# Reading an antibody interface, one mutation at a time

Our target is SAMN02745114_00960, a putative regulatory protein from Eubacteriales. The site we are looking at consists mostly of loops, with contributions from strands and a helix.

Here is the target, possibly a single domain of the protein: MNLVNIGFGNLINADRVISVISPESAPAKRLVQKGKEDGTLIDATHGRKTMSIIITDSDNVVLSYMDLKQIAVRFGVEVQNDE

And here is our starting antibody Fv: VH: EVQLVQSGAEVKKPGESLKISCKGSGYTFTSYLIGWVRQMPGKGLEWMGIIYPFDGETRYSPSFQGQVTISADKSITTAYLQWSSLKASDTAMYYCARQASGTKTITLALWGQGTLVTVSS VL: DIVMTQTPLSSPVTLGQPASISCRSSQSVLTLTGKNMLSWLQQRPGQPPRLLIYEASNRASGVPDRFSGSGAGTDFTLKISRVEAEDVGVYYCMQILDDPDTFGGGTKVEIK

Computed backbone of the complex, before any changes:
């Protein structure tokens, strides 16, 4: 089990994550709405602006205020600066 | 019962350090975010930042980043606001406030009584 | 920073009459899940702030039903249906959507 803090003590098992996507796309909005309807939406933003959406292999939709770069670093993905 | 009790009023001179406290009681201290809010004399409210006492994670308003330190000691259920070198412009009332119960947001619902800090020569 | 603009700055009101306070944000405070992250606070003279309304329209525990909040996106209103003597004080709107949290400038409600 690889528990990763995605903000203010909210932990997610990074081994069970399928994708991390931007909140700005139309598919993201549909996934959030479906999660609300199905009861599988987990809001970990504390009311902050959503900066990333995390999809699990159990079809949970997890909202985080950390952006994609921050999430990638936390999951141990190598990140290169865009300079 | 469930309350935030702040340390007493302070009278200080410019250049002195200060650490004021906010003790939470009647609830699980590590389960709720604590925010600090400044109110300058005769002025409105200003958000300074928040802390999650469980792990010490903080977020500061840009206006206060580098100007103050927010910390917590979970063993005595106390949050702190700290200056290394006070200025006369730091004269204000300082409130701590706790995250609302029963929500997943940082809505500040439970407020301490305030600590008046006066900085003058 | 999201700027919160309150009107009026002062609202003198006769006891038993309604009061209405406006708050406008410089950008939407609506979350992706459809929540308006706007709160209303009351600060009675010499007292700390008190939460009245959260998420634009929900009354906090112990707040009388003469207080109501409405609005969405960028435009919000706090109403007091019948002002009582204990309602004297300054009222602030507050957004928590984006860092830093920001407050309106305040509206003073007073009798007469």
């Amino acid at each position: 089990m690889n528990l990763v803090n995605i903000g203010f003590g909210n932990l997610i098992n990074a081994d069970r994550v399928i994708s991390v996507i931007s909140p700005e796309s139309a598919p993201a909005k549909r996934l959030v709405q479906k999660g609300k309807e199905d009861g599988t939406l987990i809001d970990a933003t504390h009311g902050r602006k959503t900066m990333s959406i995390i999809i699990t292999d159990s079809d949970n939709v997890v909202l985080s205020y950390m952006d994609l770069k921050q999430i990638a670093v936390r999951f141990g993905v190598e990140v290169q600066n865009d300079e | 019962e469930v309350q935030l009790v702040q340390s007493g009023a302070e009278v200080k001179k410019p250049g002195e350090s200060l650490k004021i406290s906010c003790k939470g009681s009647g609830y699980t201290f590590t389960s709720y975010l604590i925010g600090w809010v400044r109110q300058m004399p005769g002025k409105g409210l200003e958000w300074m930042g928040i802390i999650y006492p469980f792990d010490g994670e903080t977020r500061y308003s840009p206006s206060f980043q580098g100007q103050v330190t927010i910390s917590a000691d979970k063993s005595i259920t106390t949050a702190y606001l700290q200056w290394s070198s006070l200025k006369a412009s730091d004269t204000a009332m300082y409130y701590c406030a706790r995250q609302a119960s029963g929500t997943k947001t940082i809505t500040l619902a439970l407020w301490g009584q305030g600590t008046l800090v006066t900085v003058s020569s | 920073d999201i700027v919160m603009t309150q009107t009026p700055l002062s609202s003198p009101v006769t006891l038993g009459q309604p009061a209405s306070i406006s708050c406008r944000s410089s950008q939407s405070v609506l979350t992706l899940t459809g929540k308006n992250m706007l709160s209303w606070l009351q600060q009675r003279p010499g007292q700390p702030p008190r939460l009245l309304i959260y998420e634009a329209s929900n009354r906090a525990s112990g707040v009388p039903d003469r207080f109501s909040g409405s609005g969405a996106g960028t435009d919000f209103t706090l109403k007091i249906s019948r002002v009582e003597a204990e309602d004297v004080g300054v009222y602030y709107c507050m957004q928590i959507l984006d860092d830093p949290d920001t407050f309106g400038g305040g509206t003073k409600v007073e009798i007469k």

Residues are numbered sequentially along each chain, without an antibody numbering scheme. Every structure and every shift in binding here comes from computation, not measurement.

At the outset, heavy L33 and Y52 rest against target F8, while heavy D55 and R59 hydrogen-bond to target N5 and Y65, respectively. The light chain meets target K36 and the loop from G47 to T50, where light D99 and D101 form salt bridges with target R48. Each step is compared with the best design so far, which we call the baseline.

## 1. Heavy Y52R

We begin with heavy Y52R, and computed binding goes down. This CDR-H2 tyrosine lies against target F8 and G9, where a flat ring suits an aromatic neighbour and exposed backbone. A flexible, charged arginine probably fits less well, though the variant cannot be placed reliably. We keep the tyrosine.

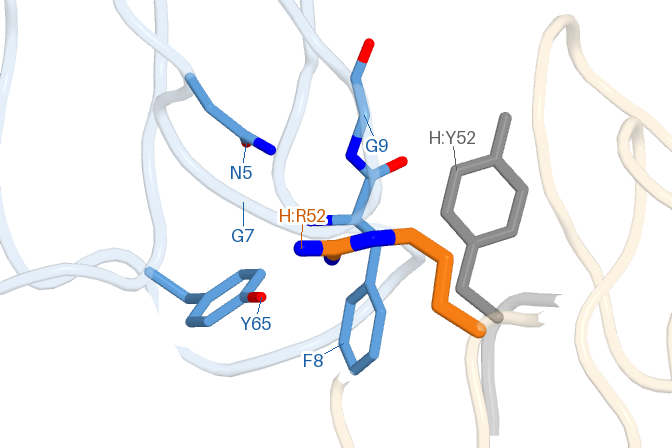
Heavy Y52R is overlaid on the earlier pose, with the old side chain gray, the new one orange, and target residues including F8 and G9 blue. These views use one predicted model apiece and draw its polar contacts as dashes; only those that persist from model to model count as bonds in the text.

## 2. Heavy R59T

Heavy R59T, also in CDR-H2, ranks lower. The arginine both leans on target Y65 and hydrogen-bonds to it. Threonine may simply be too short to reach, but without a trustworthy pose for the variant, that remains an inference. The baseline stays.

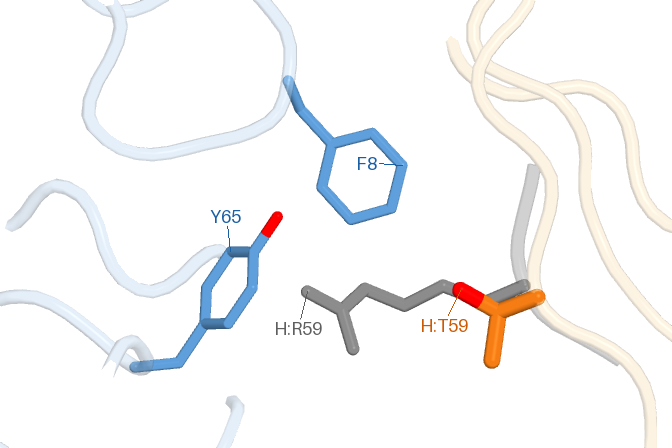
Heavy R59T is laid onto the earlier pose beside target F8 and Y65.

## 3. Light D98H

Over in CDR-L3, light D98H comes out behind in the prediction. The aspartate only grazes target R48, and the histidine variant has no dependable pose. Perhaps giving up a negative charge near the target's basic R48 and K49 is costly even without close contact. We keep the aspartate.

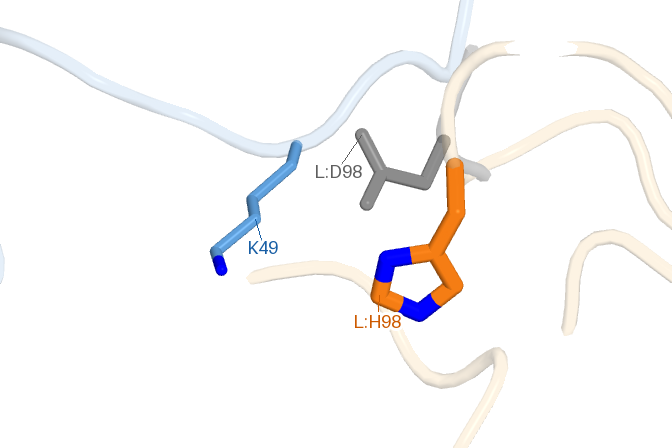
Light D98H is superimposed on the earlier pose near target K49.

## 4. Light L97Y

With light L97Y, predicted affinity rises. The CDR-L3 leucine sits against target K49, and their backbones share a hydrogen bond. Tyrosine preserves all that and also covers target R48. Remember that arginine and lysine carry long hydrocarbon stems beneath their charges, so a broad ring can lie along them, which plausibly explains the gain. This becomes our baseline.

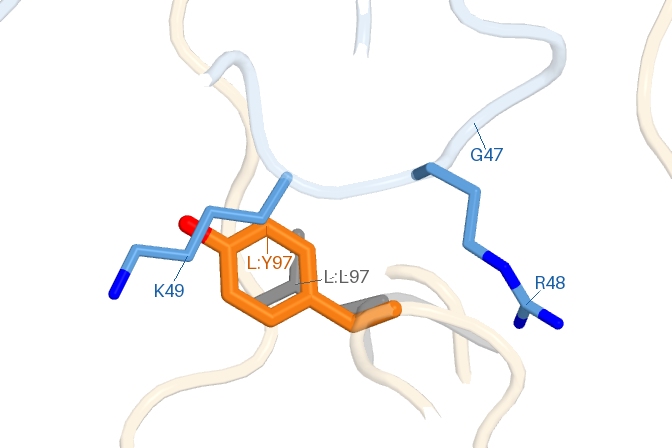
Light L97Y is shown with target G47, R48 and K49.

## 5. Heavy L33F

Heavy L33F underperforms in silico by a wide margin. The leucine, in CDR-H1, nestles against target F8. You might expect two phenyl rings to pair well, but they need room to do so. Crowding is a reasonable guess, although the variant yields no reliable pose to check it against. Leucine stays.

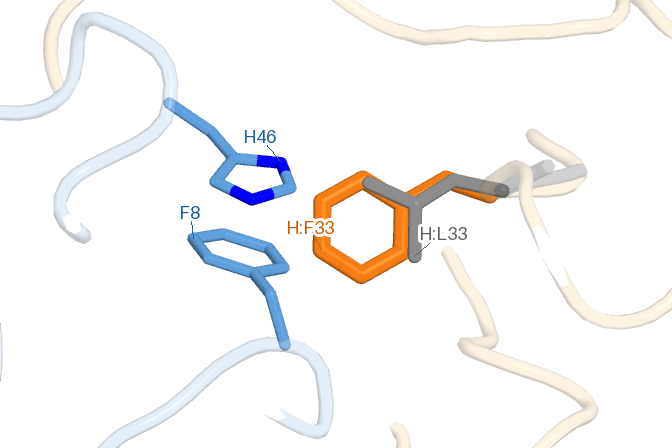
Heavy L33F is overlaid on the earlier pose with target F8 and H46.

## 6. Heavy A109G

Next is heavy A109G, and computed binding goes up. Neither residue at this CDR-H3 position touches the target consistently, so the contacts do not explain the result. Glycine allows backbone angles that alanine disfavors, and might help the loop settle. We carry it forward alongside light L97Y.

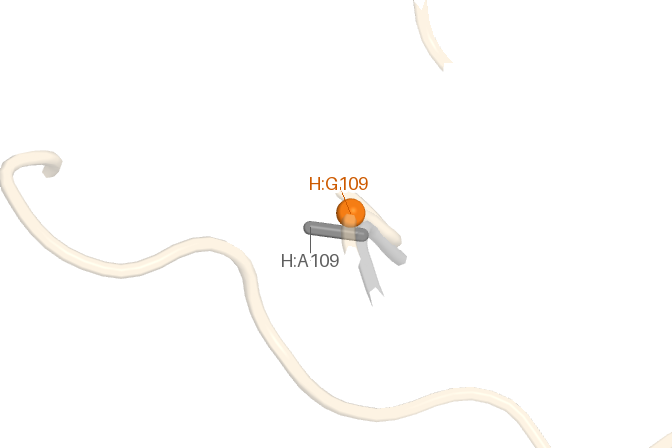
Heavy A109G is shown with no target residue close enough to draw.

## 7. Light M37Q

Light M37Q leaves predicted affinity about level. In CDR-L1, methionine and glutamine both rest on target G47, perhaps because their reach is similar. Elsewhere, light I96 picks up contact with target G47, while heavy T105 loses contact with target H46. With no clear benefit from the exchange, the baseline keeps methionine.

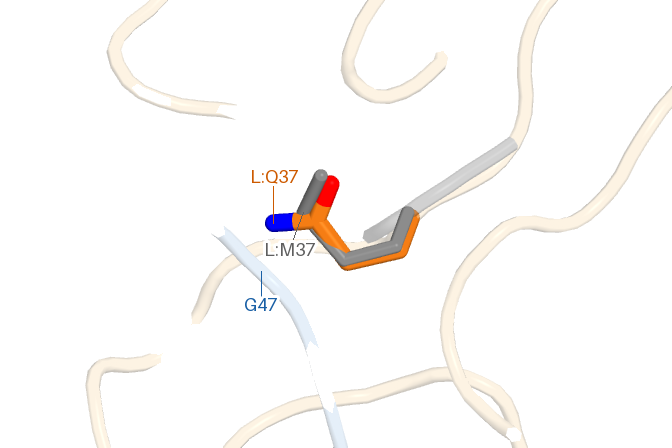
Light M37Q appears beside target G47.

## 8. Light Y97Q

Computed binding drops sharply with light Y97Q. Glutamine retains the backbone hydrogen bond to target K49 and still lies against that residue, but the tyrosine's contact with target R48 is gone. That suggests a narrow, polar side chain cannot supply the surface the ring offers. Tyrosine stays.

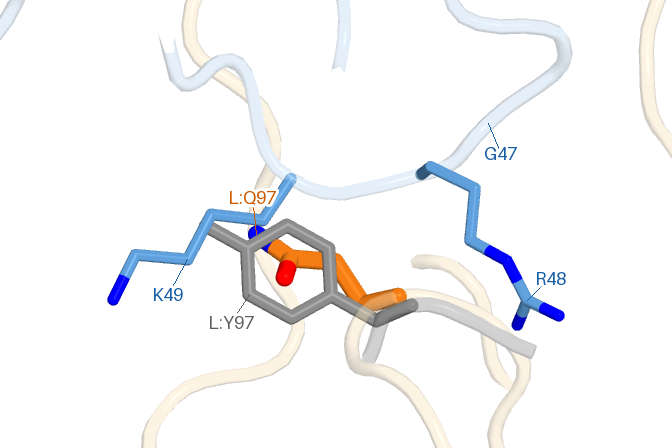
Light Y97Q is drawn with target G47, R48 and K49.

## 9. Light D99S

Light D99S ranks about the same as the baseline. Although this CDR-L3 aspartate forms a salt bridge with target R48 in the starting design, it only brushes that residue in the current baseline, as does serine. Its charge appears dispensable here, but the mutation is not carried forward.

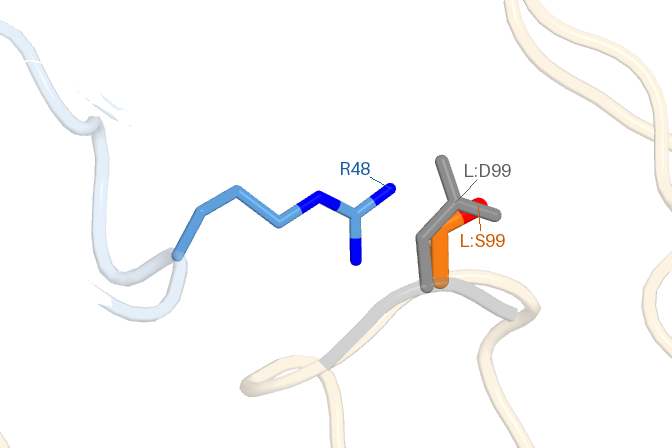
Light D99S is shown next to target R48.

## 10. Heavy Y52R

Now heavy Y52R is applied to the current baseline, and it comes out far behind in the prediction. Here the tyrosine rests on target F8, and again the arginine variant cannot be positioned with confidence. Both steps point to a preference for the ring, though the contacts do not tell us why this penalty is larger. We retain tyrosine.

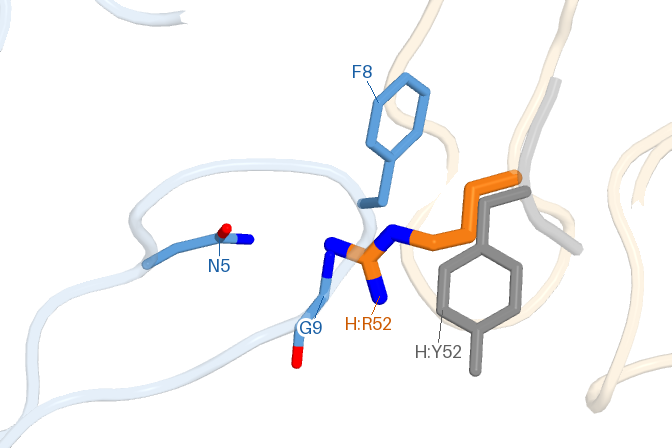
Heavy Y52R is laid onto the earlier pose near target N5, F8 and G9.

## 11. Light T33N

With light T33N, computed binding hardly moves. The CDR-L1 threonine touches target D43; asparagine keeps that contact, adds a hydrogen bond to it, and reaches target L41. Meanwhile, heavy E57 and R59 meet target F8, heavy I106 leaves it, and heavy R59 comes near the like-charged target R48. These gains and losses may cancel. Threonine remains.

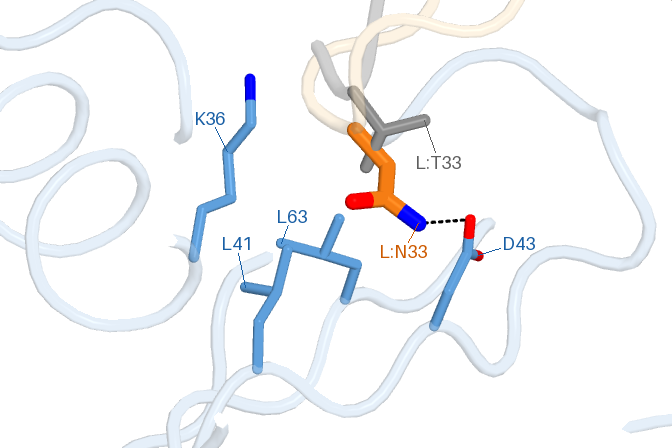
Light T33N is shown among target K36, L41, D43 and L63.

## 12. Heavy I106Q

Heavy I106Q performs on a par with the baseline in silico. This CDR-H3 isoleucine contacts target F8 and R48, and its backbone hydrogen-bonds to that of target H46. Glutamine preserves these, while also leaning on target H46 and hydrogen-bonding to target R48. The cost of taking an amide out of water may offset those additions. We keep isoleucine.

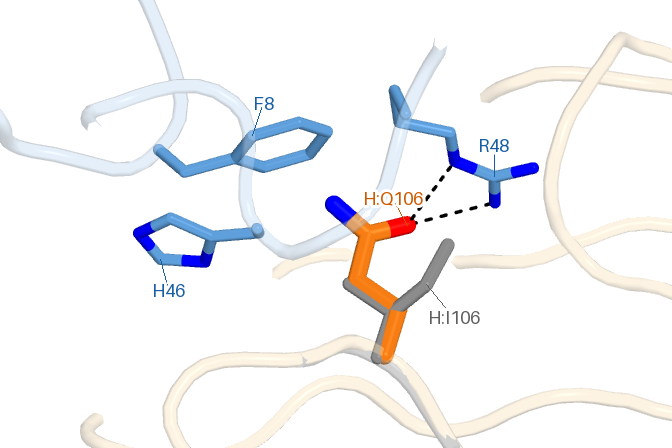
Heavy I106Q appears with target F8, H46 and R48.

## 13. Heavy T103V

Predicted affinity is essentially unchanged by heavy T103V. The mutation exchanges a hydroxyl for a methyl group in CDR-H3, keeping nearly the same shape. Neither residue makes lasting contact with the target, which fits the neutral result. The baseline stands.

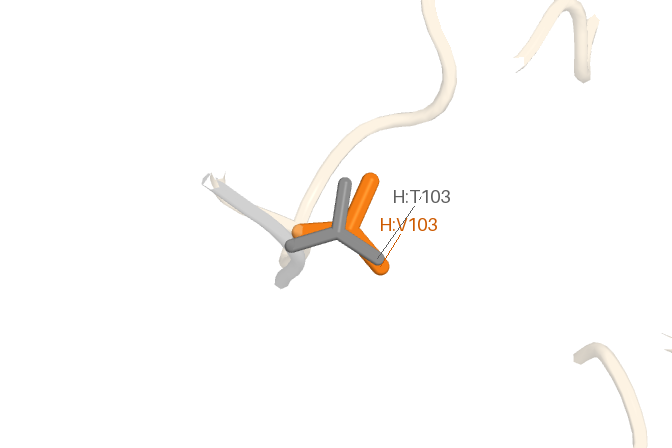
Heavy T103V is drawn with no target residue near enough to include.

## 14. Light Y97N

Light Y97N ranks lower. Asparagine holds on to target K49, backbone hydrogen bond included, but gives up the ring's contact with target R48. The heavy chain shows the same rearrangement around target F8 and R48 as in step 11. Since that step is neutral overall, the missing ring seems the likelier cause. Tyrosine is retained.

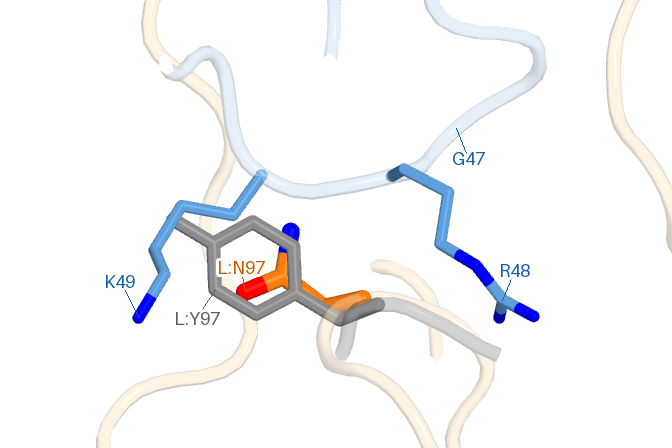
Light Y97N is shown alongside target G47, R48 and K49.

## 15. Light G34D

Light G34D comes out ahead in the prediction. The CDR-L1 glycine has no stable contact with the target, whereas aspartate forms a salt bridge with K36 on a target helix. The likely lesson is that an idle position can become useful when it offers an opposite charge within reach. This mutation joins the baseline.

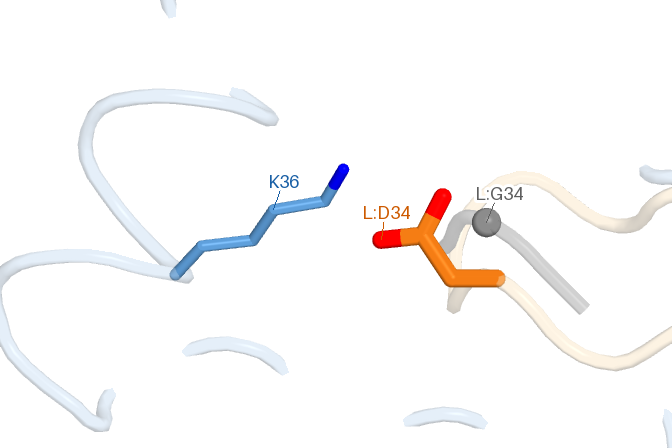
Light G34D appears beside target K36.

## 16. Heavy R59Y

Computed binding holds roughly steady with heavy R59Y. By now the arginine only skims target Y65. Tyrosine instead lies against target F8 and hydrogen-bonds to its backbone, while heavy E57 gains a salt bridge with target R74. A large side chain may serve here where threonine falls short, although step 2 uses a different baseline. We keep arginine.

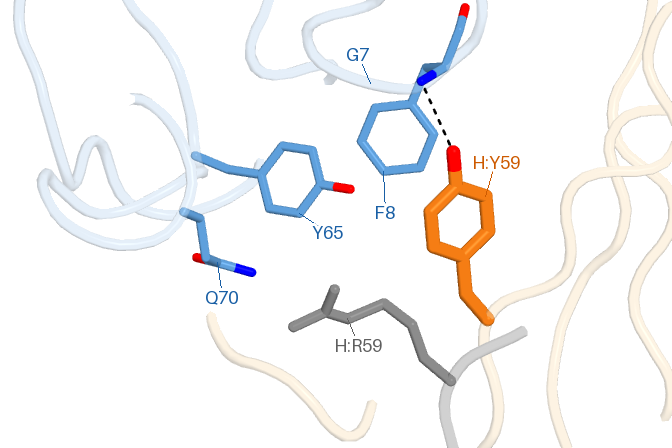
Heavy R59Y is shown with target G7, F8, Y65 and Q70.

## 17. Light Y97I

With light Y97I, predicted affinity falls. Isoleucine maintains the packing and backbone hydrogen bond with target K49, but misses target R48. In CDR-L1, light L32 gains contact with target V32 yet loses its backbone hydrogen bond to target K36, and light T33 lets go of target D43. Those shifts may contribute, but as with the original leucine, hydrophobicity alone seems insufficient. Tyrosine stays.

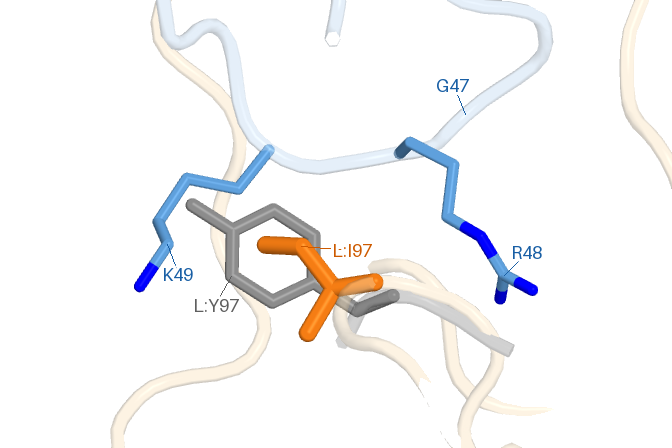
Light Y97I is drawn next to target G47, R48 and K49.

## What this target wants from a binder

The best design overall is light L97Y + heavy A109G + light G34D. It ranks far higher than the start in predicted binding, and its interface is modelled with moderate confidence.

Here is its sequence: VH: EVQLVQSGAEVKKPGESLKISCKGSGYTFTSYLIGWVRQMPGKGLEWMGIIYPFDGETRYSPSFQGQVTISADKSITTAYLQWSSLKASDTAMYYCARQASGTKTITLGLWGQGTLVTVSS VL: DIVMTQTPLSSPVTLGQPASISCRSSQSVLTLTDKNMLSWLQQRPGQPPRLLIYEASNRASGVPDRFSGSGAGTDFTLKISRVEAEDVGVYYCMQIYDDPDTFGGGTKVEIK

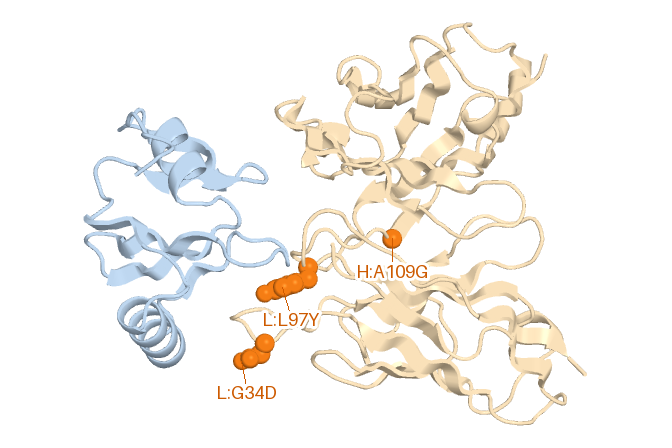
The whole final complex shows the target in pale blue and the binder in pale orange, with side chains that differ from the start as orange spheres.

So what do the predictions favor? Along target R48 and K49, they favor a broad aromatic side chain at light 97. Tyrosine outranks leucine, isoleucine, asparagine and glutamine, and it alone among them packs against both residues.

They also favor well-placed acids facing the target's positive charges. In the final model, light D34 pairs with target K36, light D98 with target K49, and light D101 with target R48, although D101 is never varied. The acid at light 99 appears optional.

Around target F8, the preference is for leucine at heavy 33 and tyrosine at heavy 52. Heavy 106 contributes packing and a backbone hydrogen bond with either isoleucine or glutamine, and glycine is favored at heavy 109 for reasons the contacts leave open.

Finally, the predictions argue against phenylalanine at heavy 33, arginine at heavy 52, threonine at heavy 59, histidine at light 98, and removing the ring at light 97. And they caution us against judging a mutation by its new contacts alone: light T33N, heavy I106Q and heavy R59Y all add hydrogen bonding, yet leave computed binding about where it is.